# Tuning an antibody Fv against the phage tail tube protein GTA-gp10

The starting design is an antibody Fv whose heavy chain (HC) and light chain (LC) sit across a loop and neighbouring helices of the phage tail tube protein GTA-gp10. Every structure and outcome here reflects a computed view of the interface, not an experiment.

Target: MVNRHRGEICAMLDGREWTLCLTLGALAELEASFGAEDLAVLLRRFSASPLSAGDIIKIVAAGLRGGGNEIAASEVAQMRTEGGVTGFARIVSELLSATFGESKSQLPAVNN

Starting design: VH: QITLKESGPTLVKPTQTLTLTCTFSGFSLSTVGVSVSWIRQPPGKALEWLASIAWNDLKDYNPSLKSRLTVTKDTSKNQVVLTMTNMDPVDTATYYCARIDLVEPTYWGQGTLVTVSS VL: DIQMTQSPSSLSTSVGDRVTITCRASQDIGEYLAWYQQKPGKAPKLLIYDIYSGASGVASRFSGSGSGTDFTFTISSLQPEDVATYFCQQFDSLPHTFGQGTKLEIK

Folding the sequences together gives this model.
Amino acid sequence: MVNRHRGEICAMLDGREWTLCLTLGALAELEASFGAEDLAVLLRRFSASPLSAGDIIKIVAAGLRGGGNEIAASEVAQMRTEGGVTGFARIVSELLSATFGESKSQLPAVNN
Amino acid sequence: QITLKESGPTLVKPTQTLTLTCTFSGFSLSTVGVSVSWIRQPPGKALEWLASIAWNDLKDYNPSLKSRLTVTKDTSKNQVVLTMTNMDPVDTATYYCARIDLVEPTYWGQGTLVTVSS
Amino acid sequence: DIQMTQSPSSLSTSVGDRVTITCRASQDIGEYLAWYQQKPGKAPKLLIYDIYSGASGVASRFSGSGSGTDFTFTISSLQPEDVATYFCQQFDSLPHTFGQGTKLEIK
């Protein structure tokens, strides 16, 4: 069972259910992978241009790792989901919505 | 079923402003990762990307045309509007709107031919 | 702007033949290249997201390869329904630019 209030989503990959989450660590990984100096720049990258299949694999892999799975991007590249590329794009859209969604007014607090 | 349709004038005189409306159904532009782009194709020539507007209201314009372009959206009406000022005969083209879902412009409108002549 | 140069500009070949179309970018665009099919009077249709060709719903005879500046689109065995114009497009940087197309015909 996933908790969307914590940014978790569920996705069917290779006929199995997986939990994904863009944790702070996953977001930092993506910032580095996309050359973004901060989160706002990363979100703009996701909005300004279509993502490549490689970009989608990176995001899904980061989400899977943030969801508690040990998995490499090369393994994610071999996974299948209903709808192919479009299916992966939906997973990314759901993951971003759970993390940065319209109703969410906050990211995890950095008050530590 | 996802559809997009371009509407507006098919004949415009030089110097006039073109306003095209993309009306779509089967999706919402408030969905994260969704954007609508305007793309044109002069007869017998390559496609040219004009502008895009995203779910988060991020707008991008072809730099060579930016001073002439404005893109807006009305999510409640499922519409995106392109305005292009100071039309010239070289702007004669088929104008398309297309839905982009992070990865691909999967759905295109049928296009509308706009002819610019006196 | 990144210029996309396609070759050949037109090609006439037989059903069952292998078709190869090339696209060259004026600068390194990494993997950010797509291939489209456009039939007369119709909007373009996305076929290939470059190195991950064969997305669900696209016939397996269509494939793409390359990286950097040089890219290849292949139809392994030409079918009658493949008569169309084919375009490459880069989406590495704005403005997203397209090749001028390759018109494919059957002899």

Numbering is sequential along each chain, not by an antibody scheme. HC CDR-H2 meets target R44 and S47, while CDR-H1 and CDR-H3 rest on the helix bearing target A89 and S93. The LC follows the target from S49 to D55, with LC F91 and HC I100 both against target P50. Each mutant is compared with the baseline, the best design so far.

## 1. LC H96→W

What happens when LC H96→W enlarges a ring in CDR-L3?

The mutant ranks far lower. The histidine touches target S49 and hydrogen-bonds to it, whereas tryptophan yields no reliable pose. The larger ring may not fit beside this loop.

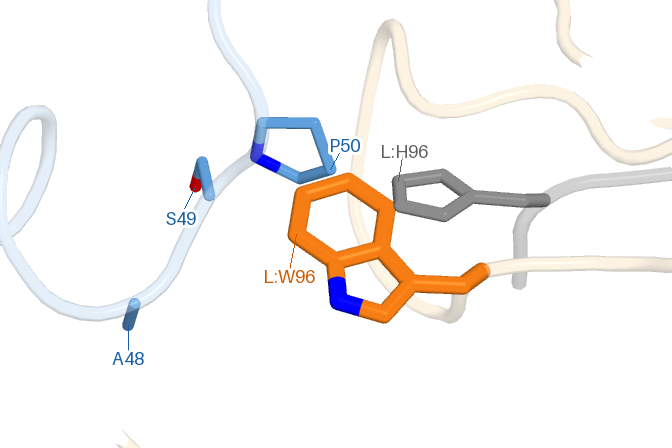
LC H96→W is shown with the old side chain gray, the new one orange, and target A48, S49 and P50 blue. Each close-up shows one of several predicted models, with close polar atoms joined by dashes; the text counts only contacts that most of the models share.

## 2. LC F91→Y

How does the added hydroxyl of LC F91→Y fare?

It ranks worse. Phenylalanine lies against target P50, a natural nonpolar partner for an aromatic ring. The mutant cannot be placed with confidence, so a poorly accommodated hydroxyl is only a possible cause.

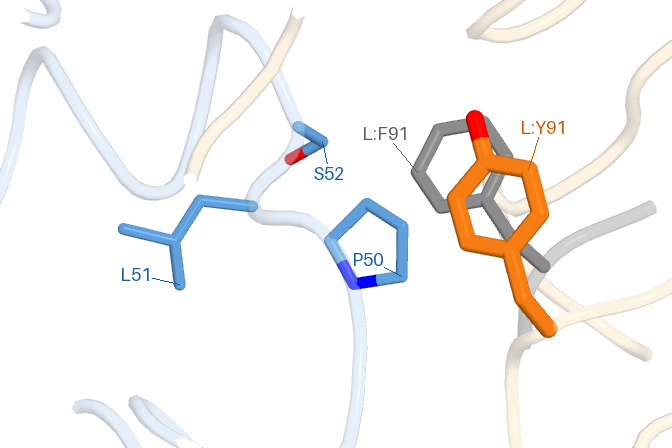
LC F91→Y appears beside target P50, L51 and S52.

## 3. HC D101→Y and LC S56→V

What follows from combining HC D101→Y with LC S56→V?

The pair ranks far higher and becomes the baseline. In CDR-H3, the aspartate has no lasting target contact, but tyrosine rests on target S93 and hydrogen-bonds to it. LC position 56 makes no consistent contact either way, so tyrosine is the likelier contributor, though the mutations are not separated. Elsewhere, HC S35 gains a hydrogen bond to the target S47 backbone, while HC N56 and LC Y49 lose theirs to the target.

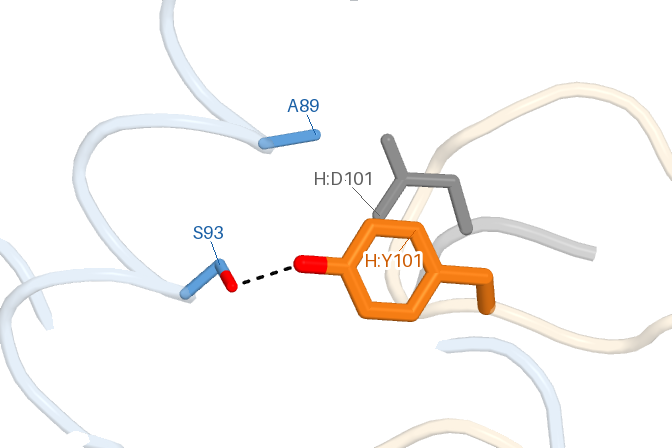
HC D101→Y is drawn with target A89 and S93.

## 4. HC L102→T and LC E31→D

Where do the shorter side chains of HC L102→T and LC E31→D leave the design?

It ranks far worse. Leucine nestles among target L51, A89, V92 and S93. Threonine keeps the backbone hydrogen bond with target L51 and adds one to the A89 backbone, but loses that packing. LC D31 retains only the bond to target S52, and the pose shifts. Lost nonpolar contact is a plausible cause, though either mutation could contribute.

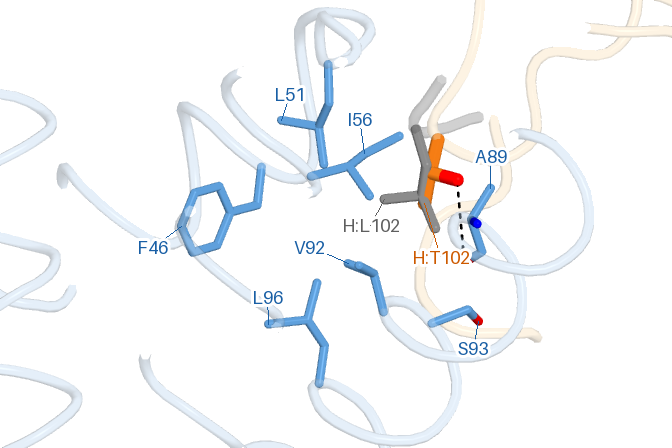
HC L102→T sits among target L51, A89, V92 and S93.

## 5. HC D60→F

What does exchanging a charge for a ring through HC D60→F do?

This mutation is predicted to stabilize the complex and is carried forward. The CDR-H2 aspartate forms a salt bridge with target R44; phenylalanine instead spreads over target R44, S47 and A48. Covering this helix end may be worth more than a charge pair that competes with water. HC V32 also regains a backbone hydrogen bond to target S93, while HC S35 loses its bond.

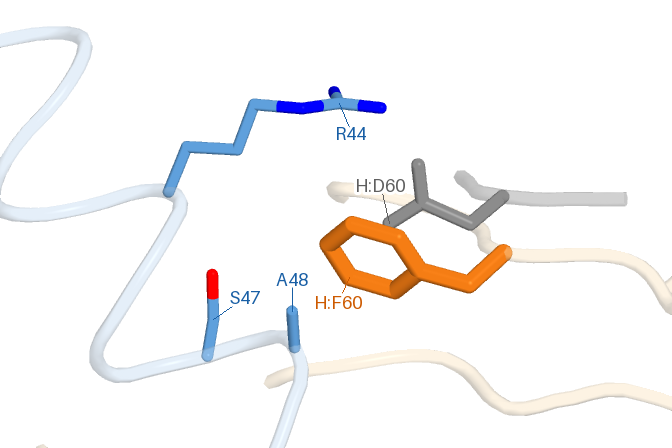
HC D60→F is shown with target R44, S47 and A48.

## 6. LC Y49→L

How does the framework mutation LC Y49→L compare?

It ranks lower than the baseline. Tyrosine now leans on target V85, whereas leucine touches target S52 and A53, and HC F60 loses contact with target R44. The longer aromatic side chain may be useful for reaching the V85 helix.

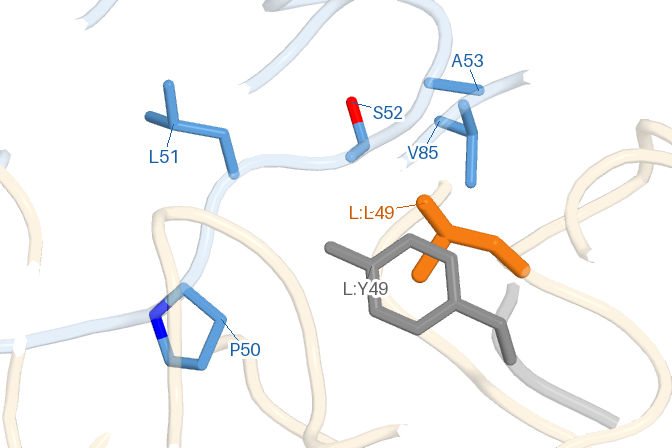
LC Y49→L appears near target S52, A53 and V85.

## 7. LC D50→Y

What is the effect of LC D50→Y in CDR-L2?

The prediction is a strongly destabilized complex. Both residues touch target S52, but only aspartate hydrogen-bonds to the backbone of target A53. Backbone NH groups at the start of a helix often welcome a carboxylate, which may explain the loss. A new contact between HC L58 and target V110 does not compensate.

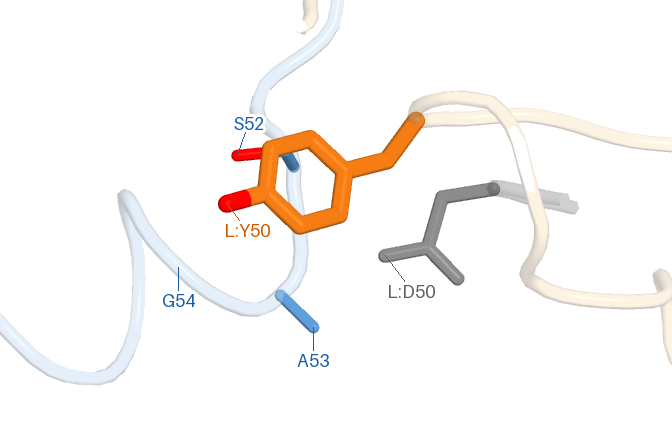
LC D50→Y is drawn beside target S52, A53 and G54.

## 8. HC L102→I

Does moving a methyl branch with HC L102→I matter?

The ranking is essentially unchanged, and leucine stays. Isoleucine preserves the backbone bond with target L51 and the packing against L51, A89 and V92, trading target S93 for I56. This patch seems to accept either aliphatic shape.

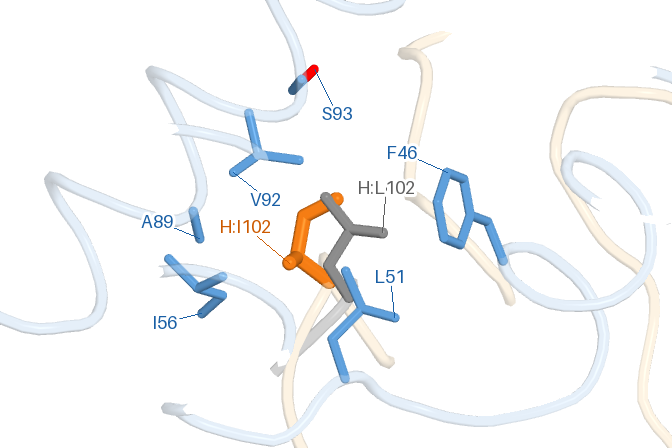
HC L102→I lies among target L51, I56, A89 and V92.

## 9. HC Y101→D and HC L102→G

How does the design respond to HC Y101→D together with HC L102→G?

It ranks far lower. The mutations remove the ring on target S93 and the side chain lodged among target L51, A89 and V92, and no trustworthy pose emerges. Glycine may also loosen CDR-H3, but the share of each mutation is unknown.

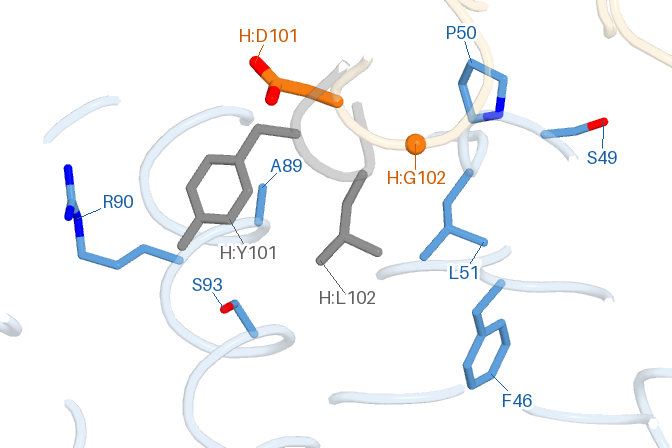
HC Y101→D and L102→G are laid onto the earlier design's pose, near target L51, A89 and S93.

## 10. LC D50→S

What comes of placing a small polar residue with LC D50→S?

The mutant ranks worse. Serine holds neither the aspartate's contact with target S52 nor its bond to the target A53 backbone. Since tyrosine also loses that bond, the carboxylate appears to be what this site favors.

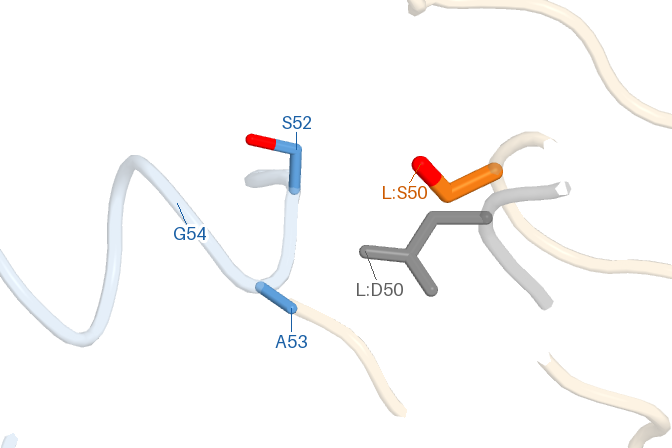
LC D50→S is shown with target S52, A53 and G54.

## 11. HC I100→Q

Does the polar amide of HC I100→Q alter the ranking?

It holds about level, so isoleucine remains. Both side chains lie against target P50. Glutamine's methylene groups may supply enough nonpolar surface for this contact.

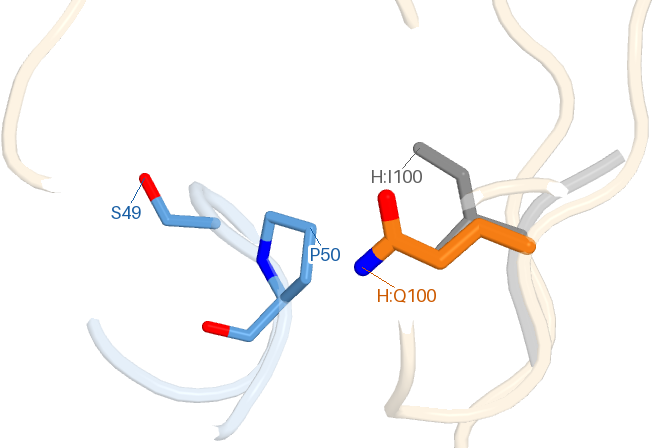
HC I100→Q appears next to target S49 and P50.

## 12. HC V32→S

How does HC V32→S in CDR-H1 turn out?

Serine ranks higher and joins the baseline. It keeps valine's backbone hydrogen bond to target S93 and its contacts with target L96 and S97, and also settles against S93. The smaller residue may let the loop sit more snugly on the helix. Meanwhile, HC S35 recovers its bond to the target S47 backbone, and HC E104 reaches target A89.

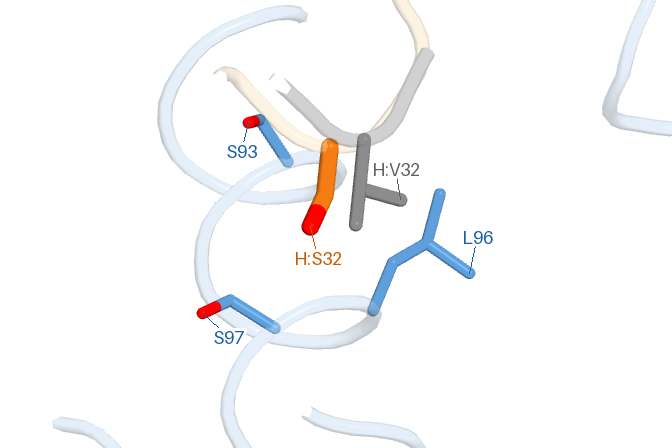
HC V32→S is drawn with target S93, L96 and S97.

## 13. HC Y101→Q

What happens when HC Y101→Q replaces the ring with an amide?

This is predicted to destabilize the complex greatly. Tyrosine covers target A89 and S93, while glutamine offers only a hydrogen bond to S93. Other contacts go too, including HC W55 with target L43 and HC E104 with target T86. With aspartate also disfavored, the ring's broad surface probably matters more than polar bonding.

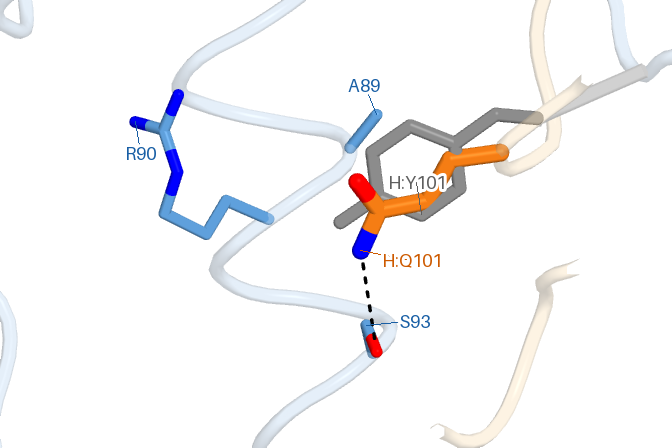
HC Y101→Q sits by target A89, R90 and S93.

## 14. LC Y32→V

Where does LC Y32→V in CDR-L1 place the design?

It ranks much worse. Tyrosine hydrogen-bonds to target R45 and D55 and presses against S52 and D55. Valine makes no persistent contact, presumably being too short and nonpolar for this charged patch. Neighbouring LC E31 also loses its bond to target S52.

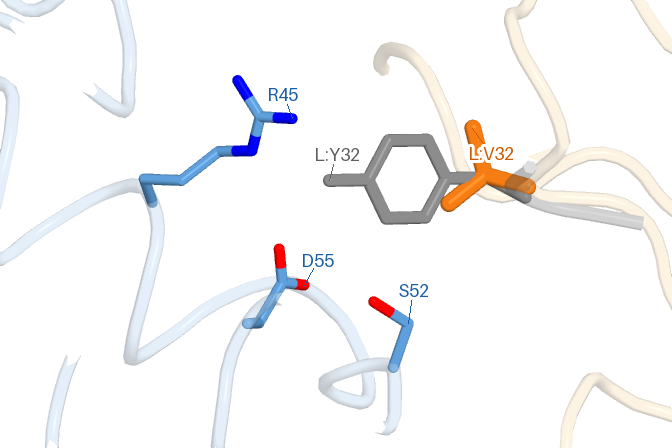
LC Y32→V is shown near target R45, S52 and D55.

## 15. HC S30→N and HC L102→H

What results from pairing HC S30→N with HC L102→H?

Together they rank far lower. Asparagine gains a hydrogen bond to target S103 where serine has no regular partner. Histidine keeps leucine's contacts except that with target S93, and HC S35 loses its bond. These modest changes hardly explain the drop, though burying a polar ring beside target L51 and V92 may be costly.

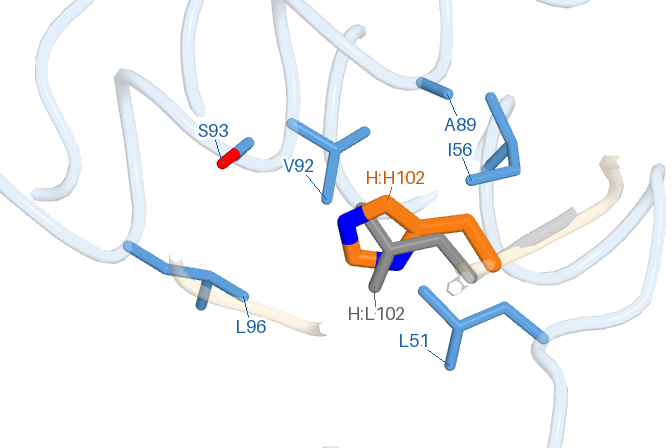
HC L102→H appears among target L51, A89, V92 and S93.

## 16. HC L102→M and HC V103→I

How do the nonpolar swaps HC L102→M and HC V103→I compare?

They roughly tie with the baseline and are not kept. Methionine reproduces leucine's contacts. Isoleucine adds target A53 to valine's contacts with target I56 and V85, while HC E104 parts from target A89. Hydrophobic character seems to count for more here than exact shape.

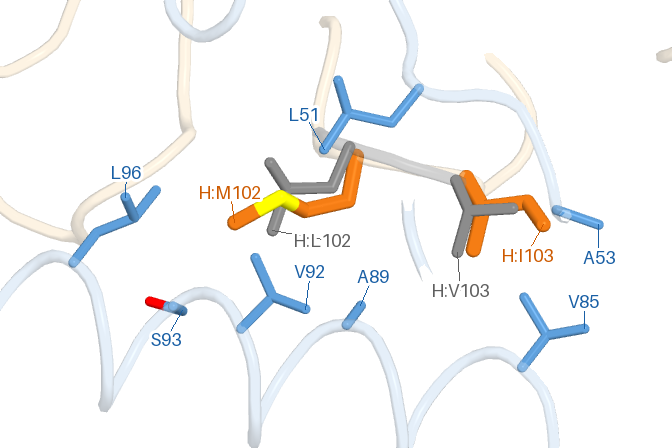
HC L102→M and V103→I are drawn with target L51, A53, V85, A89 and V92.

## 17. LC Y32→K

What does a positive charge from LC Y32→K bring?

The rank barely moves, and tyrosine is retained. Lysine gives up the bond to target R45 but still touches target S52 and forms a salt bridge with D55. LC E31 loses both its hold on target S52 and its closeness to the like-charged D55. Set against valine, this suggests that reaching D55 with a complementary group is what matters.

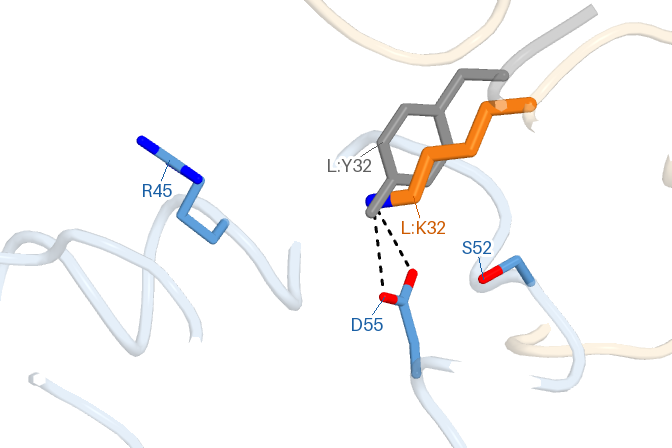
LC Y32→K lies beside target R45, S52 and D55.

## 18. LC E31→T

What follows when LC E31→T removes a negative charge?

The mutant ranks about the same, leaving the baseline in place. Glutamate touches and hydrogen-bonds to target S52 but lies near the acidic target D55. Threonine has no sustained contact, so the lost bond and the relieved repulsion may cancel.

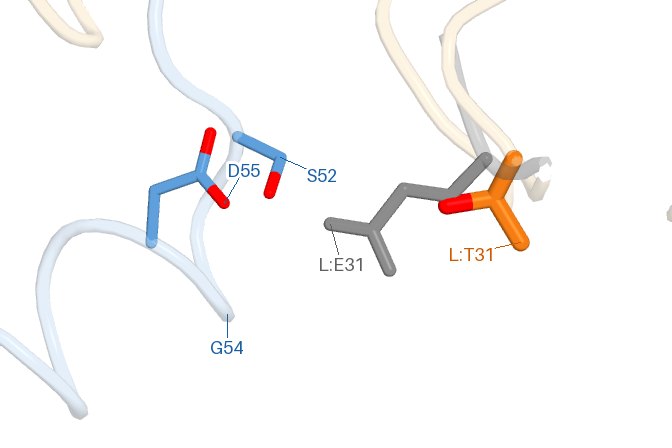
LC E31→T is shown with target S52, G54 and D55.

## The final design

The best design is mutant 12, which carries HC V32→S, HC D60→F, HC D101→Y and LC S56→V. It ranks far higher than the start, and its interface is predicted with confidence.

Final design: VH: QITLKESGPTLVKPTQTLTLTCTFSGFSLSTSGVSVSWIRQPPGKALEWLASIAWNDLKFYNPSLKSRLTVTKDTSKNQVVLTMTNMDPVDTATYYCARIYLVEPTYWGQGTLVTVSS VL: DIQMTQSPSSLSTSVGDRVTITCRASQDIGEYLAWYQQKPGKAPKLLIYDIYSGAVGVASRFSGSGSGTDFTFTISSLQPEDVATYFCQQFDSLPHTFGQGTKLEIK

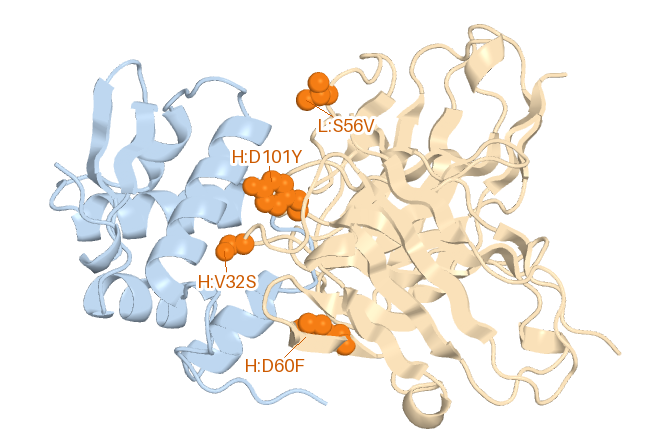
The whole final complex shows the target in pale blue and the binder in pale orange, with side chains that differ from the start as orange spheres.

## What this target wants from a binder

The predictions favor a CDR-H3 that covers the target surface around L51, A89, V92 and S93, with tyrosine at HC 101 and leucine, isoleucine or methionine at HC 102. On either side, they prefer a small serine at HC 32 and phenylalanine over aspartate at HC 60.

On the LC, they favor aspartate at 50 for the target A53 backbone, and tyrosine or lysine at 32 to reach target D55. LC Y49, F91 and H96 each outrank the one alternative tried. HC 100 and LC 31 appear more tolerant.

The predictions argue against enlarging the LC rings beside target S49 and P50, removing the LC 50 carboxylate, losing the HC 101 ring, or putting a short nonpolar residue at LC 32. Polar residues or glycine at HC 102 also look unfavorable, although each is seen only alongside another mutation.